Biochemist: What is the target, and where is the site?

Structural biologist: It is a SirA family protein from a Gammaproteobacteria bacterium. The site spans helices, strands and nearby loops. All structures and outcomes here are predicted by computer, not measured.

Biochemist: The target sequence is: MVSVSRHVLDARNLLCPMPVIRTQQTAATLAVGDVLEVRCTDPGALADIPAWCRVHGHELLDAQTHGDELVITLRIAEPSRTGC

The starting binder, a nanobody, is: EVQLVESGGGLVQAGGSLRLSCAASGSISSDNTMGWYRQAPGKQRVVVASITYAGSTLYSNSVKGRFTISRDNAKNTVYLQMNSLKPEDTAVYYCWLHILFSGTYWGQGTQVTVSS

Predicted starting complex, target first:
Amino acid sequence: MVSVSRHVLDARNLLCPMPVIRTQQTAATLAVGDVLEVRCTDPGALADIPAWCRVHGHELLDAQTHGDELVITLRIAEPSRTGC
Amino acid sequence: EVQLVESGGGLVQAGGSLRLSCAASGSISSDNTMGWYRQAPGKQRVVVASITYAGSTLYSNSVKGRFTISRDNAKNTVYLQMNSLKPEDTAVYYCWLHILFSGTYWGQGTQVTVSS
């Protein structure tokens, strides 16, 4: 059985680039196939997080405004970039 | 450093139109995204619209079909065409510019008032 976990990261009230930094930190703890929902308020996250997904090969599932929040949802593909 | 100069705000009757402009200057990479957000009296700030350097747009549901965002990359200038204005559109509109992985710069804001 392949278990897909859904995780929520609260990045509200964080100024860019902190939301994407927190997304990277959280993604490093997740498994391939896991879904990460990032809640943000800085509009720059709508650029940073999708671009970060493209650079690292993660799948952007959704990026929408919901009232005074921005919700960006992605699926973890491979934990590339660093060997640390 | 990035500076943002907003213009185009004012008073308009319901059903009317306004066009906001925001010119960015300074050290700006081509990986920027520009946009607008607004803050009505007693409310929290909300994203209105954004546009990437490549031209991909995003709108809040409350303005879809009425507002159009566009940009002139040669001038690093973003525009917001606001049509069919309603009193609930009354707010201070802030221009913002985001440089990928570096941060977001905000303008001083311009008042838009829509009278009934």
């Amino acid at each position: 059985m392949v278990s897909v976990s859904r995780h929520v990261l609260d990045a509200r009230n964080l100024l860019c680039p902190m939301p994407v930094i927190r997304t990277q930190q959280t993604a490093a703890t997740l498994a391939v196939g896991d879904v990460l929902e990032v809640r943000c308020t800085d509009p720059g996250a709508l650029a940073d997080i999708p671009a970060w997904c493209r650079v690292h090969g993660h799948e952007l599932l959704d990026a929408q405004t919901h009232g005074d929040e921005l919700v960006i949802t992605l699926r973890i593909a491979e934990p590339s970039r660093t060997g640390c | 450093e990035v500076q943002l100069v907003e213009s185009g705000g004012g008073l308009v009757q319901a059903g009317g139109s306004l066009r906001l402009s925001c010119a960015a200057s300074g050290s700006i990479s081509s990986d920027n995204t520009m946009g607008w957000y607004r803050q009505a009296p007693g409310k929290q700030r909300v994203v209105v619209a954004s546009i990437t350097y490549a031209g991909s747009t995003l709108y809040s549901n409350s303005v879809k079909g009425r507002f159009t965002i566009s940009r002139d990359n040669a001038k690093n200038t973003v525009y917001l065409q606001m049509n069919s204005l309603k009193p609930e559109d009354t707010a201070v509109y802030y221009c913002w510019l985001h440089i990928l992985f570096s941060g977001t710069y905000w303008g001083q804001g311009t008042q838009v008032t829509v009278s009934s």

Numbering is sequential along each chain, not by an antibody scheme, and the best design so far serves as the parent. What about leucine 58 to tryptophan, in CDR2?

Structural biologist: Leu58 rests against the target's Leu46. The design ranks far higher and becomes the parent. Trp58 keeps that contact, reaches target Ala63 and Gln64, and hydrogen-bonds to the Ala63 backbone. Its broad ring probably bridges helix and strand as leucine cannot.

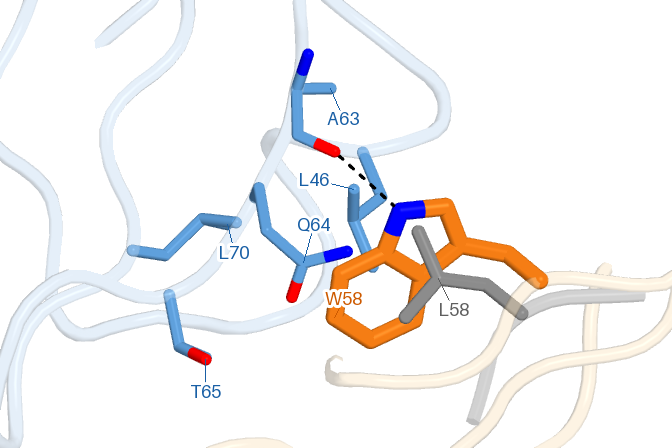
Leucine 58 to tryptophan, with the old side chain gray, the new one orange, and target Leu46, Ala63, Gln64, Thr65 and Leu70 blue. Dashes in these pictures mark polar contacts in a single prediction; the description keeps to bonds found in a majority of the models.

Biochemist: And serine 50 to methionine with tyrosine 59 to leucine?

Structural biologist: In CDR2, Ser50 grazes target Leu46, and the Tyr59 backbone hydrogen-bonds to target Gln64. The pair ranks far lower. Met50 leans on Leu46, but Leu59 loses the bond. Either replacement could be responsible.

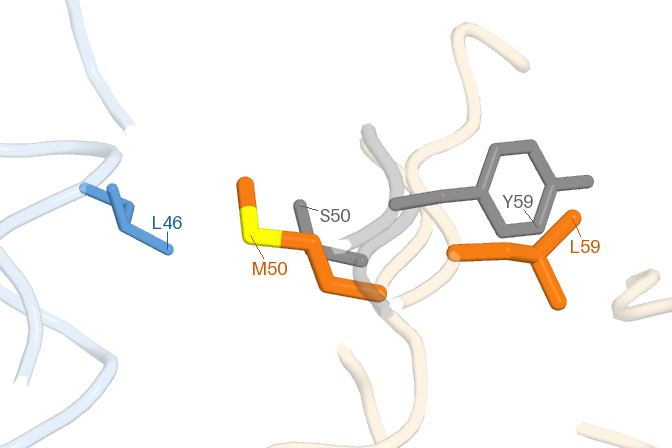
Serine 50 to methionine and tyrosine 59 to leucine, with target Leu46.

Biochemist: What does tryptophan 96 to isoleucine do?

Structural biologist: Trp96, in CDR3, lies against the target's Pro43. This design ranks far worse. Ile96 has no lasting target contact, and although binder Tyr37 and Thr104 now meet Pro43, hydrogen bonds to target Gly44 and Asp42 disappear. The proline seems to favor a broad aromatic face.

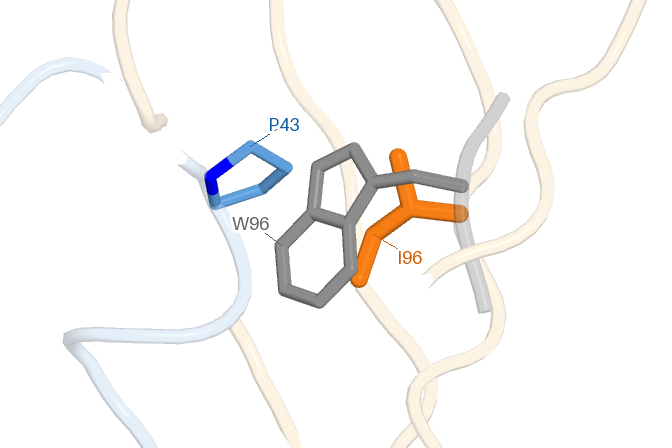
Tryptophan 96 to isoleucine, with target Pro43.

Biochemist: How about phenylalanine 101 to arginine?

Structural biologist: This CDR3 ring sits among target Val20, Asp48, Ala51 and Trp52, while its backbone hydrogen-bonds to Asp48. Arginine ranks far lower. No reliable binding arrangement emerges, but a charge plausibly suits this largely nonpolar patch poorly.

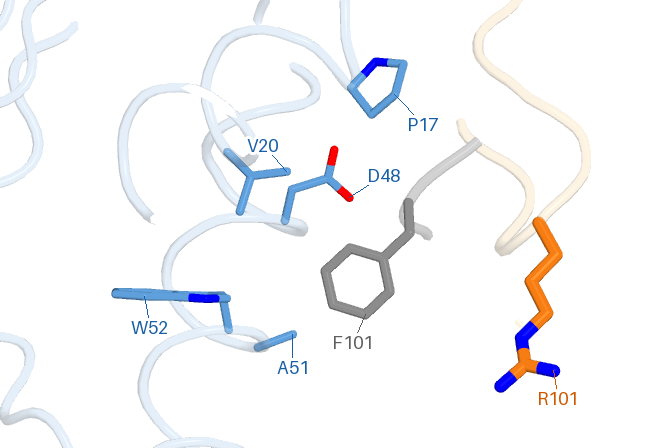
Phenylalanine 101 to arginine, overlaid on the parent's pose, with target Val20, Asp48, Ala51 and Trp52.

Biochemist: Take histidine 98 to tryptophan with leucine 100 to asparagine.

Structural biologist: In CDR3, His98 touches target Cys16, Gly44 and Asp48, hydrogen-bonding to Asp48 and the Gly44 backbone. Leu100 covers target Ala47 and Ala51. Together the replacements rank far worse, and the binder's placement is uncertain. Extra bulk at 98, lost nonpolar surface at 100, or both may explain it.

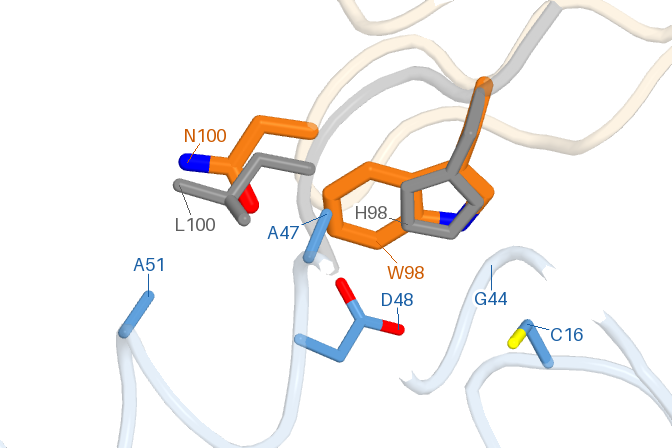
Histidine 98 to tryptophan and leucine 100 to asparagine, overlaid on the parent's pose, with target Gly44, Ala47, Asp48 and Ala51.

Biochemist: And phenylalanine 101 to tyrosine?

Structural biologist: Phe101 occupies the patch around target Val20 and Trp52. Tyrosine ranks far lower, with no dependable model of the complex. The only addition is a hydroxyl, which suggests little tolerance for polarity or extra length here.

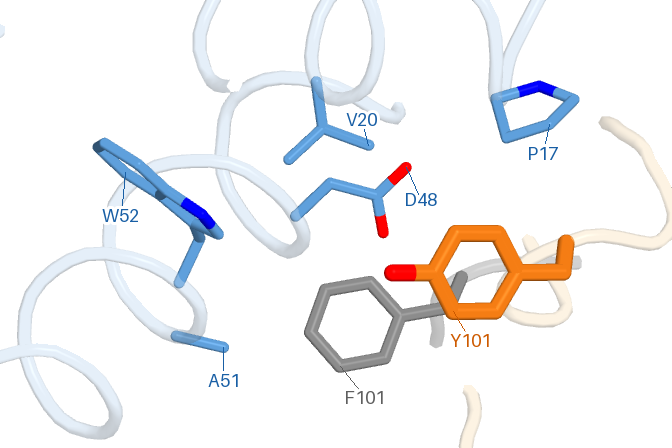
Phenylalanine 101 to tyrosine, with target Val20, Asp48, Ala51 and Trp52.

Biochemist: What of threonine 52 to serine with tyrosine 53 to arginine?

Structural biologist: Neither CDR2 residue makes consistent contact with the target. The design ranks better, and both replacements carry forward. Ser52 and Arg53 also lack lasting contacts, so the interface neither explains the gain nor shows which matters.

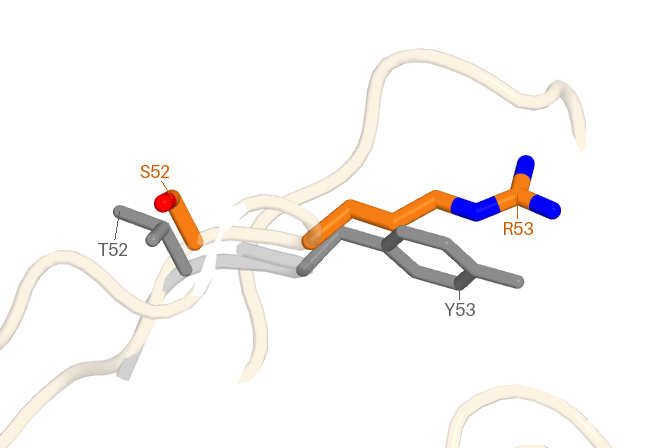
Threonine 52 to serine and tyrosine 53 to arginine, with no target residue near enough to draw.

Biochemist: What happens with threonine 33 to serine?

Structural biologist: Thr33, in CDR1, only brushes target Ala47. Serine ranks far worse. It still brushes Ala47, but binder Tyr59 and Asn61 lose their backbone hydrogen bonds to target Gln64, and binder Val46 leaves target Thr65. The missing methyl may support the binder's shape and so affect distant contacts.

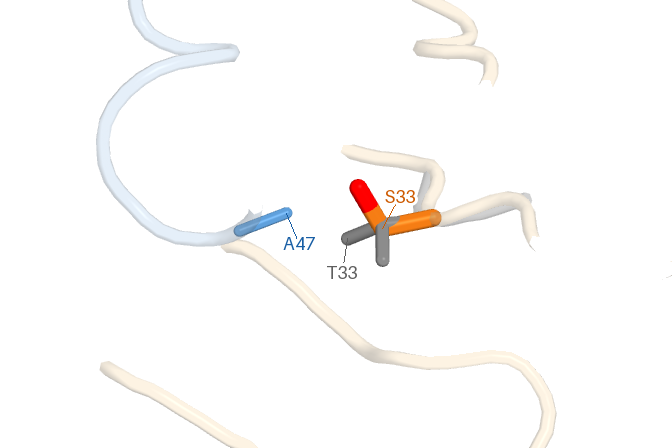
Threonine 33 to serine, with target Ala47.

Biochemist: And leucine 100 to lysine?

Structural biologist: Leu100 lies over the target's helical Ala47 and Ala51. With lysine the design ranks far lower and cannot be placed with confidence. Alanine methyls offer a charge no partner, so a nonpolar residue probably fits better, which would also agree with the asparagine design.

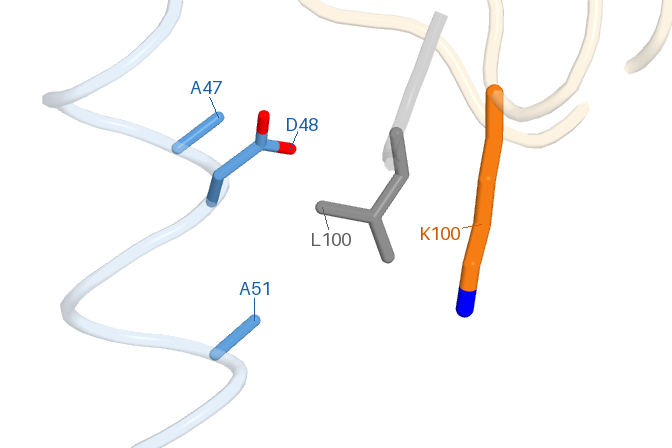
Leucine 100 to lysine, overlaid on the parent's pose, with target Ala47, Asp48 and Ala51.

Biochemist: How does glycine 103 to arginine fare?

Structural biologist: Gly103, in CDR3, skims the target's Cys16. The design ranks higher and becomes the parent. Arg103 hardly touches Cys16 either, but binder framework residue Tyr37 now meets target Pro43 and hydrogen-bonds to the target's Thr41 backbone. The benefit may be indirect, since replacing glycine can restrain a loop.

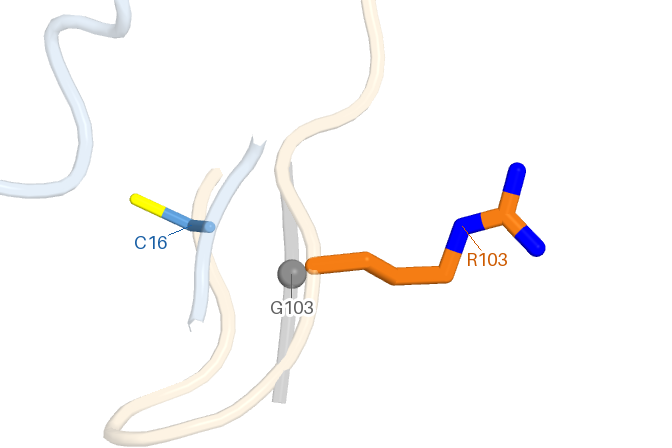
Glycine 103 to arginine, with target Cys16.

Biochemist: What about serine 50 to methionine alone?

Structural biologist: Ser50 has just a glancing contact with target Leu46. Methionine ranks worse. It presses against Leu46, while binder Tyr37 loses its contacts with target Thr41 and Pro43. The longer side chain may nudge the binder out of position, so added contact need not help.

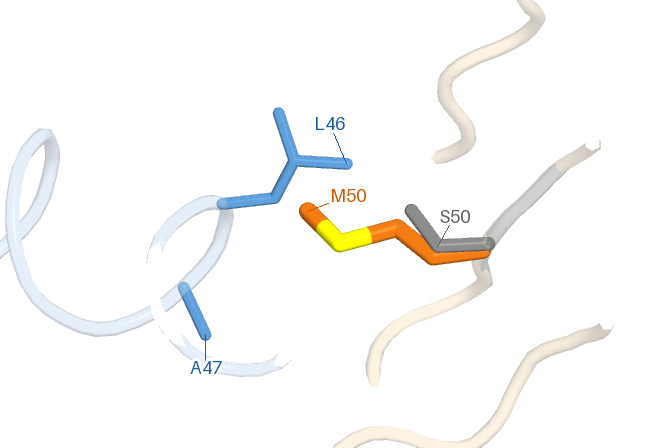
Serine 50 to methionine, with target Leu46 and Ala47.

Biochemist: And tyrosine 59 to serine?

Structural biologist: Tyr59 reaches target Gln64 through its backbone. The design ranks about the same, and the parent stays. Ser59 keeps the hydrogen bond, though binder Trp106 leaves target Pro43. The tyrosine ring appears dispensable.

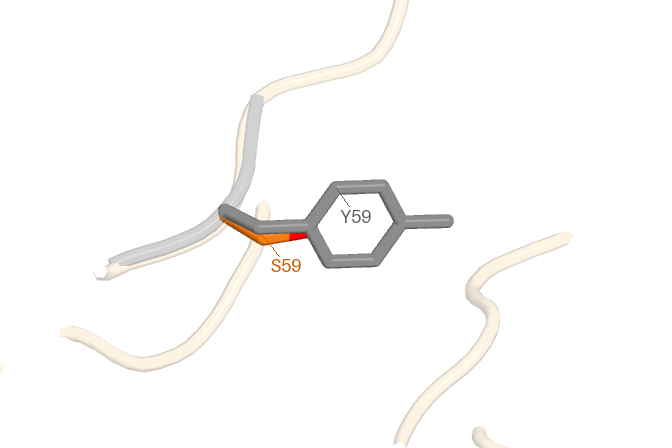
Tyrosine 59 to serine, with no target residue near enough to draw.

Biochemist: Suppose tyrosine 59 to serine comes with phenylalanine 101 to aspartate?

Structural biologist: Tyr59 bonds to target Gln64, and Phe101 nestles among target Val20, Asp48, Ala51 and Trp52. This pair ranks lower. Both backbone hydrogen bonds survive, but Asp101 gives up the ring's packing and puts negative charge beside Asp48. Binder Tyr37 also loses its bond to target Thr41. Since Ser59 alone is neutral, the aspartate is the likely cause.

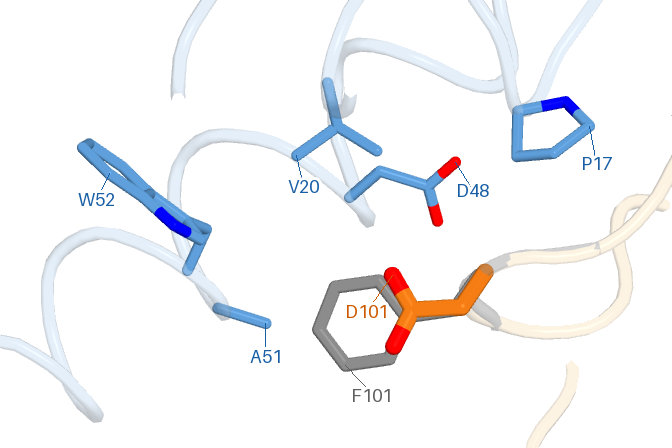
Phenylalanine 101 to aspartate, with target Val20, Asp48, Ala51 and Trp52.

Biochemist: What about tyrosine 59 to arginine?

Structural biologist: Again, the original contact is the backbone bond to target Gln64. The ranking is essentially unchanged, and the parent stays. Arg59 retains the bond, binder Ser60 gains one to target Thr65, and Tyr37 loses its bond to target Thr41. Position 59 seems tolerant provided its backbone bond holds, which it does not in the leucine design.

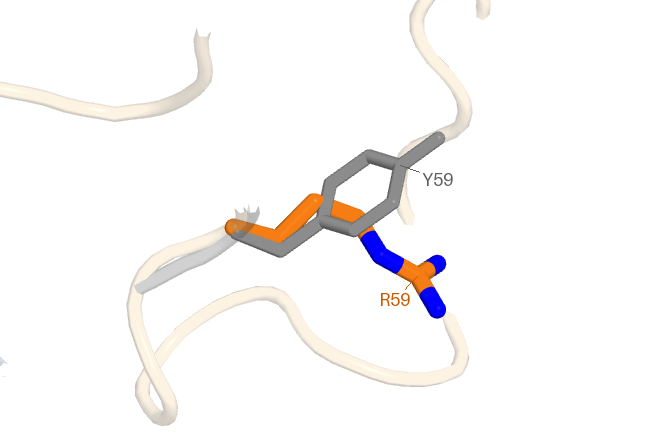
Tyrosine 59 to arginine, with no target residue near enough to draw.

Biochemist: And tryptophan 58 to threonine with histidine 98 to asparagine?

Structural biologist: In this parent, Trp58 spans target Leu46, Ala63, Gln64 and Leu70, bonding to the Ala63 backbone. His98 meets target Cys16 and Gly44 and bonds to Asp48. The design ranks far worse. Thr58 scarcely reaches Leu46, Asn98 keeps only Gly44, and backbone bonds to Gln64 vanish. Both smaller residues probably leave gaps, though their effects cannot be separated.

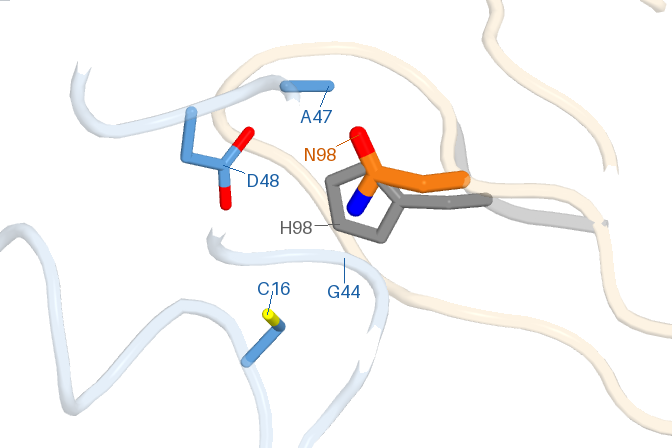
Histidine 98 to asparagine, with target Cys16, Gly44, Ala47 and Asp48.

Biochemist: How about tryptophan 58 to tyrosine with serine 102 to histidine?

Structural biologist: Trp58 links target Leu46 to the strand at Ala63, while Ser102, in CDR3, lightly touches target Cys16, Pro17 and Asp48. The combination ranks lower. His102 stays equally peripheral. Tyr58 keeps Leu46 and Gln64 but hydrogen-bonds to target Thr65 instead of Ala63, and binder Tyr59 and Asn61 lose their bonds to Gln64. That rearrangement may be the cost, although His102 could contribute.

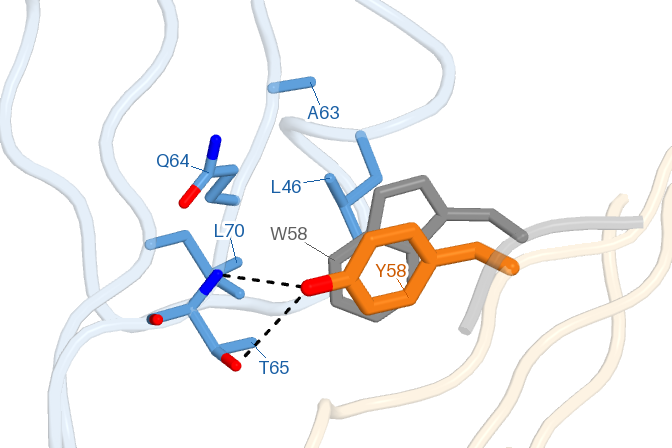
Tryptophan 58 to tyrosine, with target Leu46, Ala63, Gln64, Thr65 and Leu70.

Biochemist: What does histidine 98 to lysine give?

Structural biologist: His98 fits against target Cys16, Gly44 and Asp48, hydrogen-bonding to the aspartate. Lysine ranks worse. It keeps the Cys16 and Gly44 contacts and forms a salt bridge with Asp48, but no longer packs against it. A compact ring with a directed hydrogen bond apparently serves better than a flexible charge.

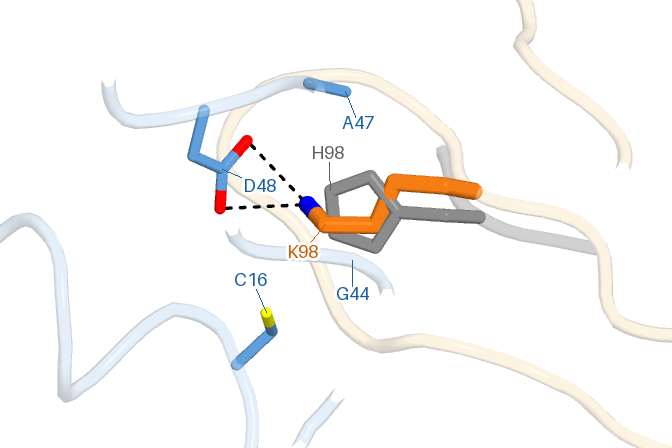
Histidine 98 to lysine, with target Cys16, Gly44, Ala47 and Asp48.

Biochemist: And threonine 104 to isoleucine?

Structural biologist: Thr104, in CDR3, hydrogen-bonds to the target's Asp42. Isoleucine ranks far lower. It lies against Asp42 and Pro43 but cannot make that bond, and binder Tyr37 and Trp106 lose their target contacts. Covering a carboxylate while removing its partner is probably costly.

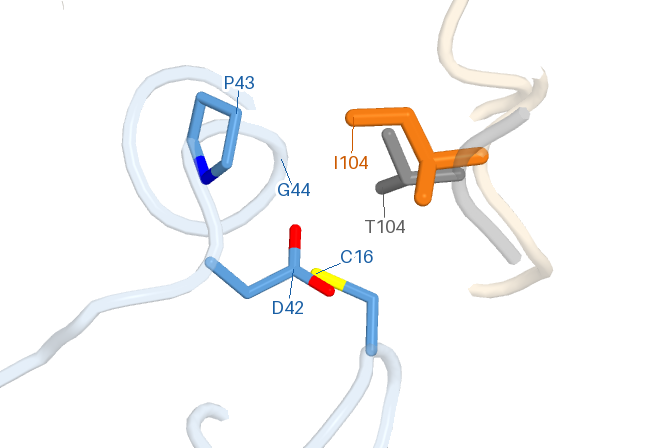
Threonine 104 to isoleucine, with target Cys16, Asp42, Pro43 and Gly44.

Biochemist: Which design is best overall?

Structural biologist: The one combining leucine 58 to tryptophan, threonine 52 to serine, tyrosine 53 to arginine and glycine 103 to arginine. It ranks far higher than the start, and its interface is predicted with confidence.

Its sequence is: EVQLVESGGGLVQAGGSLRLSCAASGSISSDNTMGWYRQAPGKQRVVVASISRAGSTWYSNSVKGRFTISRDNAKNTVYLQMNSLKPEDTAVYYCWLHILFSRTYWGQGTQVTVSS

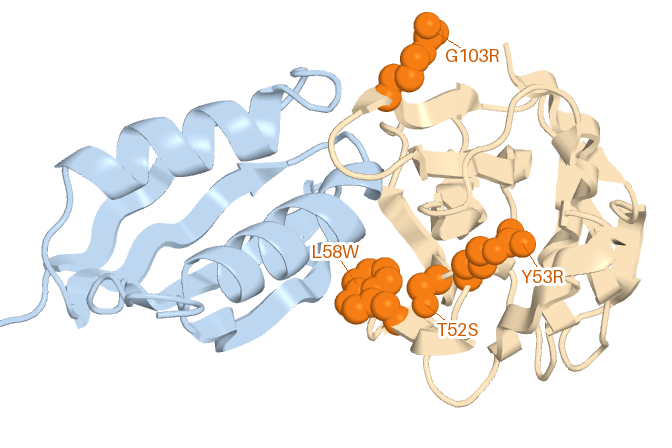
The final complex, with the target pale blue, the binder pale orange, and side chains that differ from the start as orange spheres.

Biochemist: So what does this target want from a binder?

Structural biologist: The predictions favor tryptophan at binder position 58, spanning target Leu46 and the Ala63 strand, with backbone bonds from binder positions 59 and 61 to target Gln64. In CDR3 they favor Trp96 against the target's Pro43, His98 and Thr104 as hydrogen-bond partners for its Asp48 and Asp42, Leu100 over its Ala47, and Phe101 beside its Val20 and Trp52. Binder Ser52 with Arg53, and Arg103, seem to help indirectly, while position 59 accepts serine or arginine.

They disfavor charge at 100, charge or a hydroxyl at 101, methionine at 50, and trimming Thr33 or Trp96. They also disfavor trading the hydrogen bonds at 98 and 104 for a salt bridge or nonpolar contact.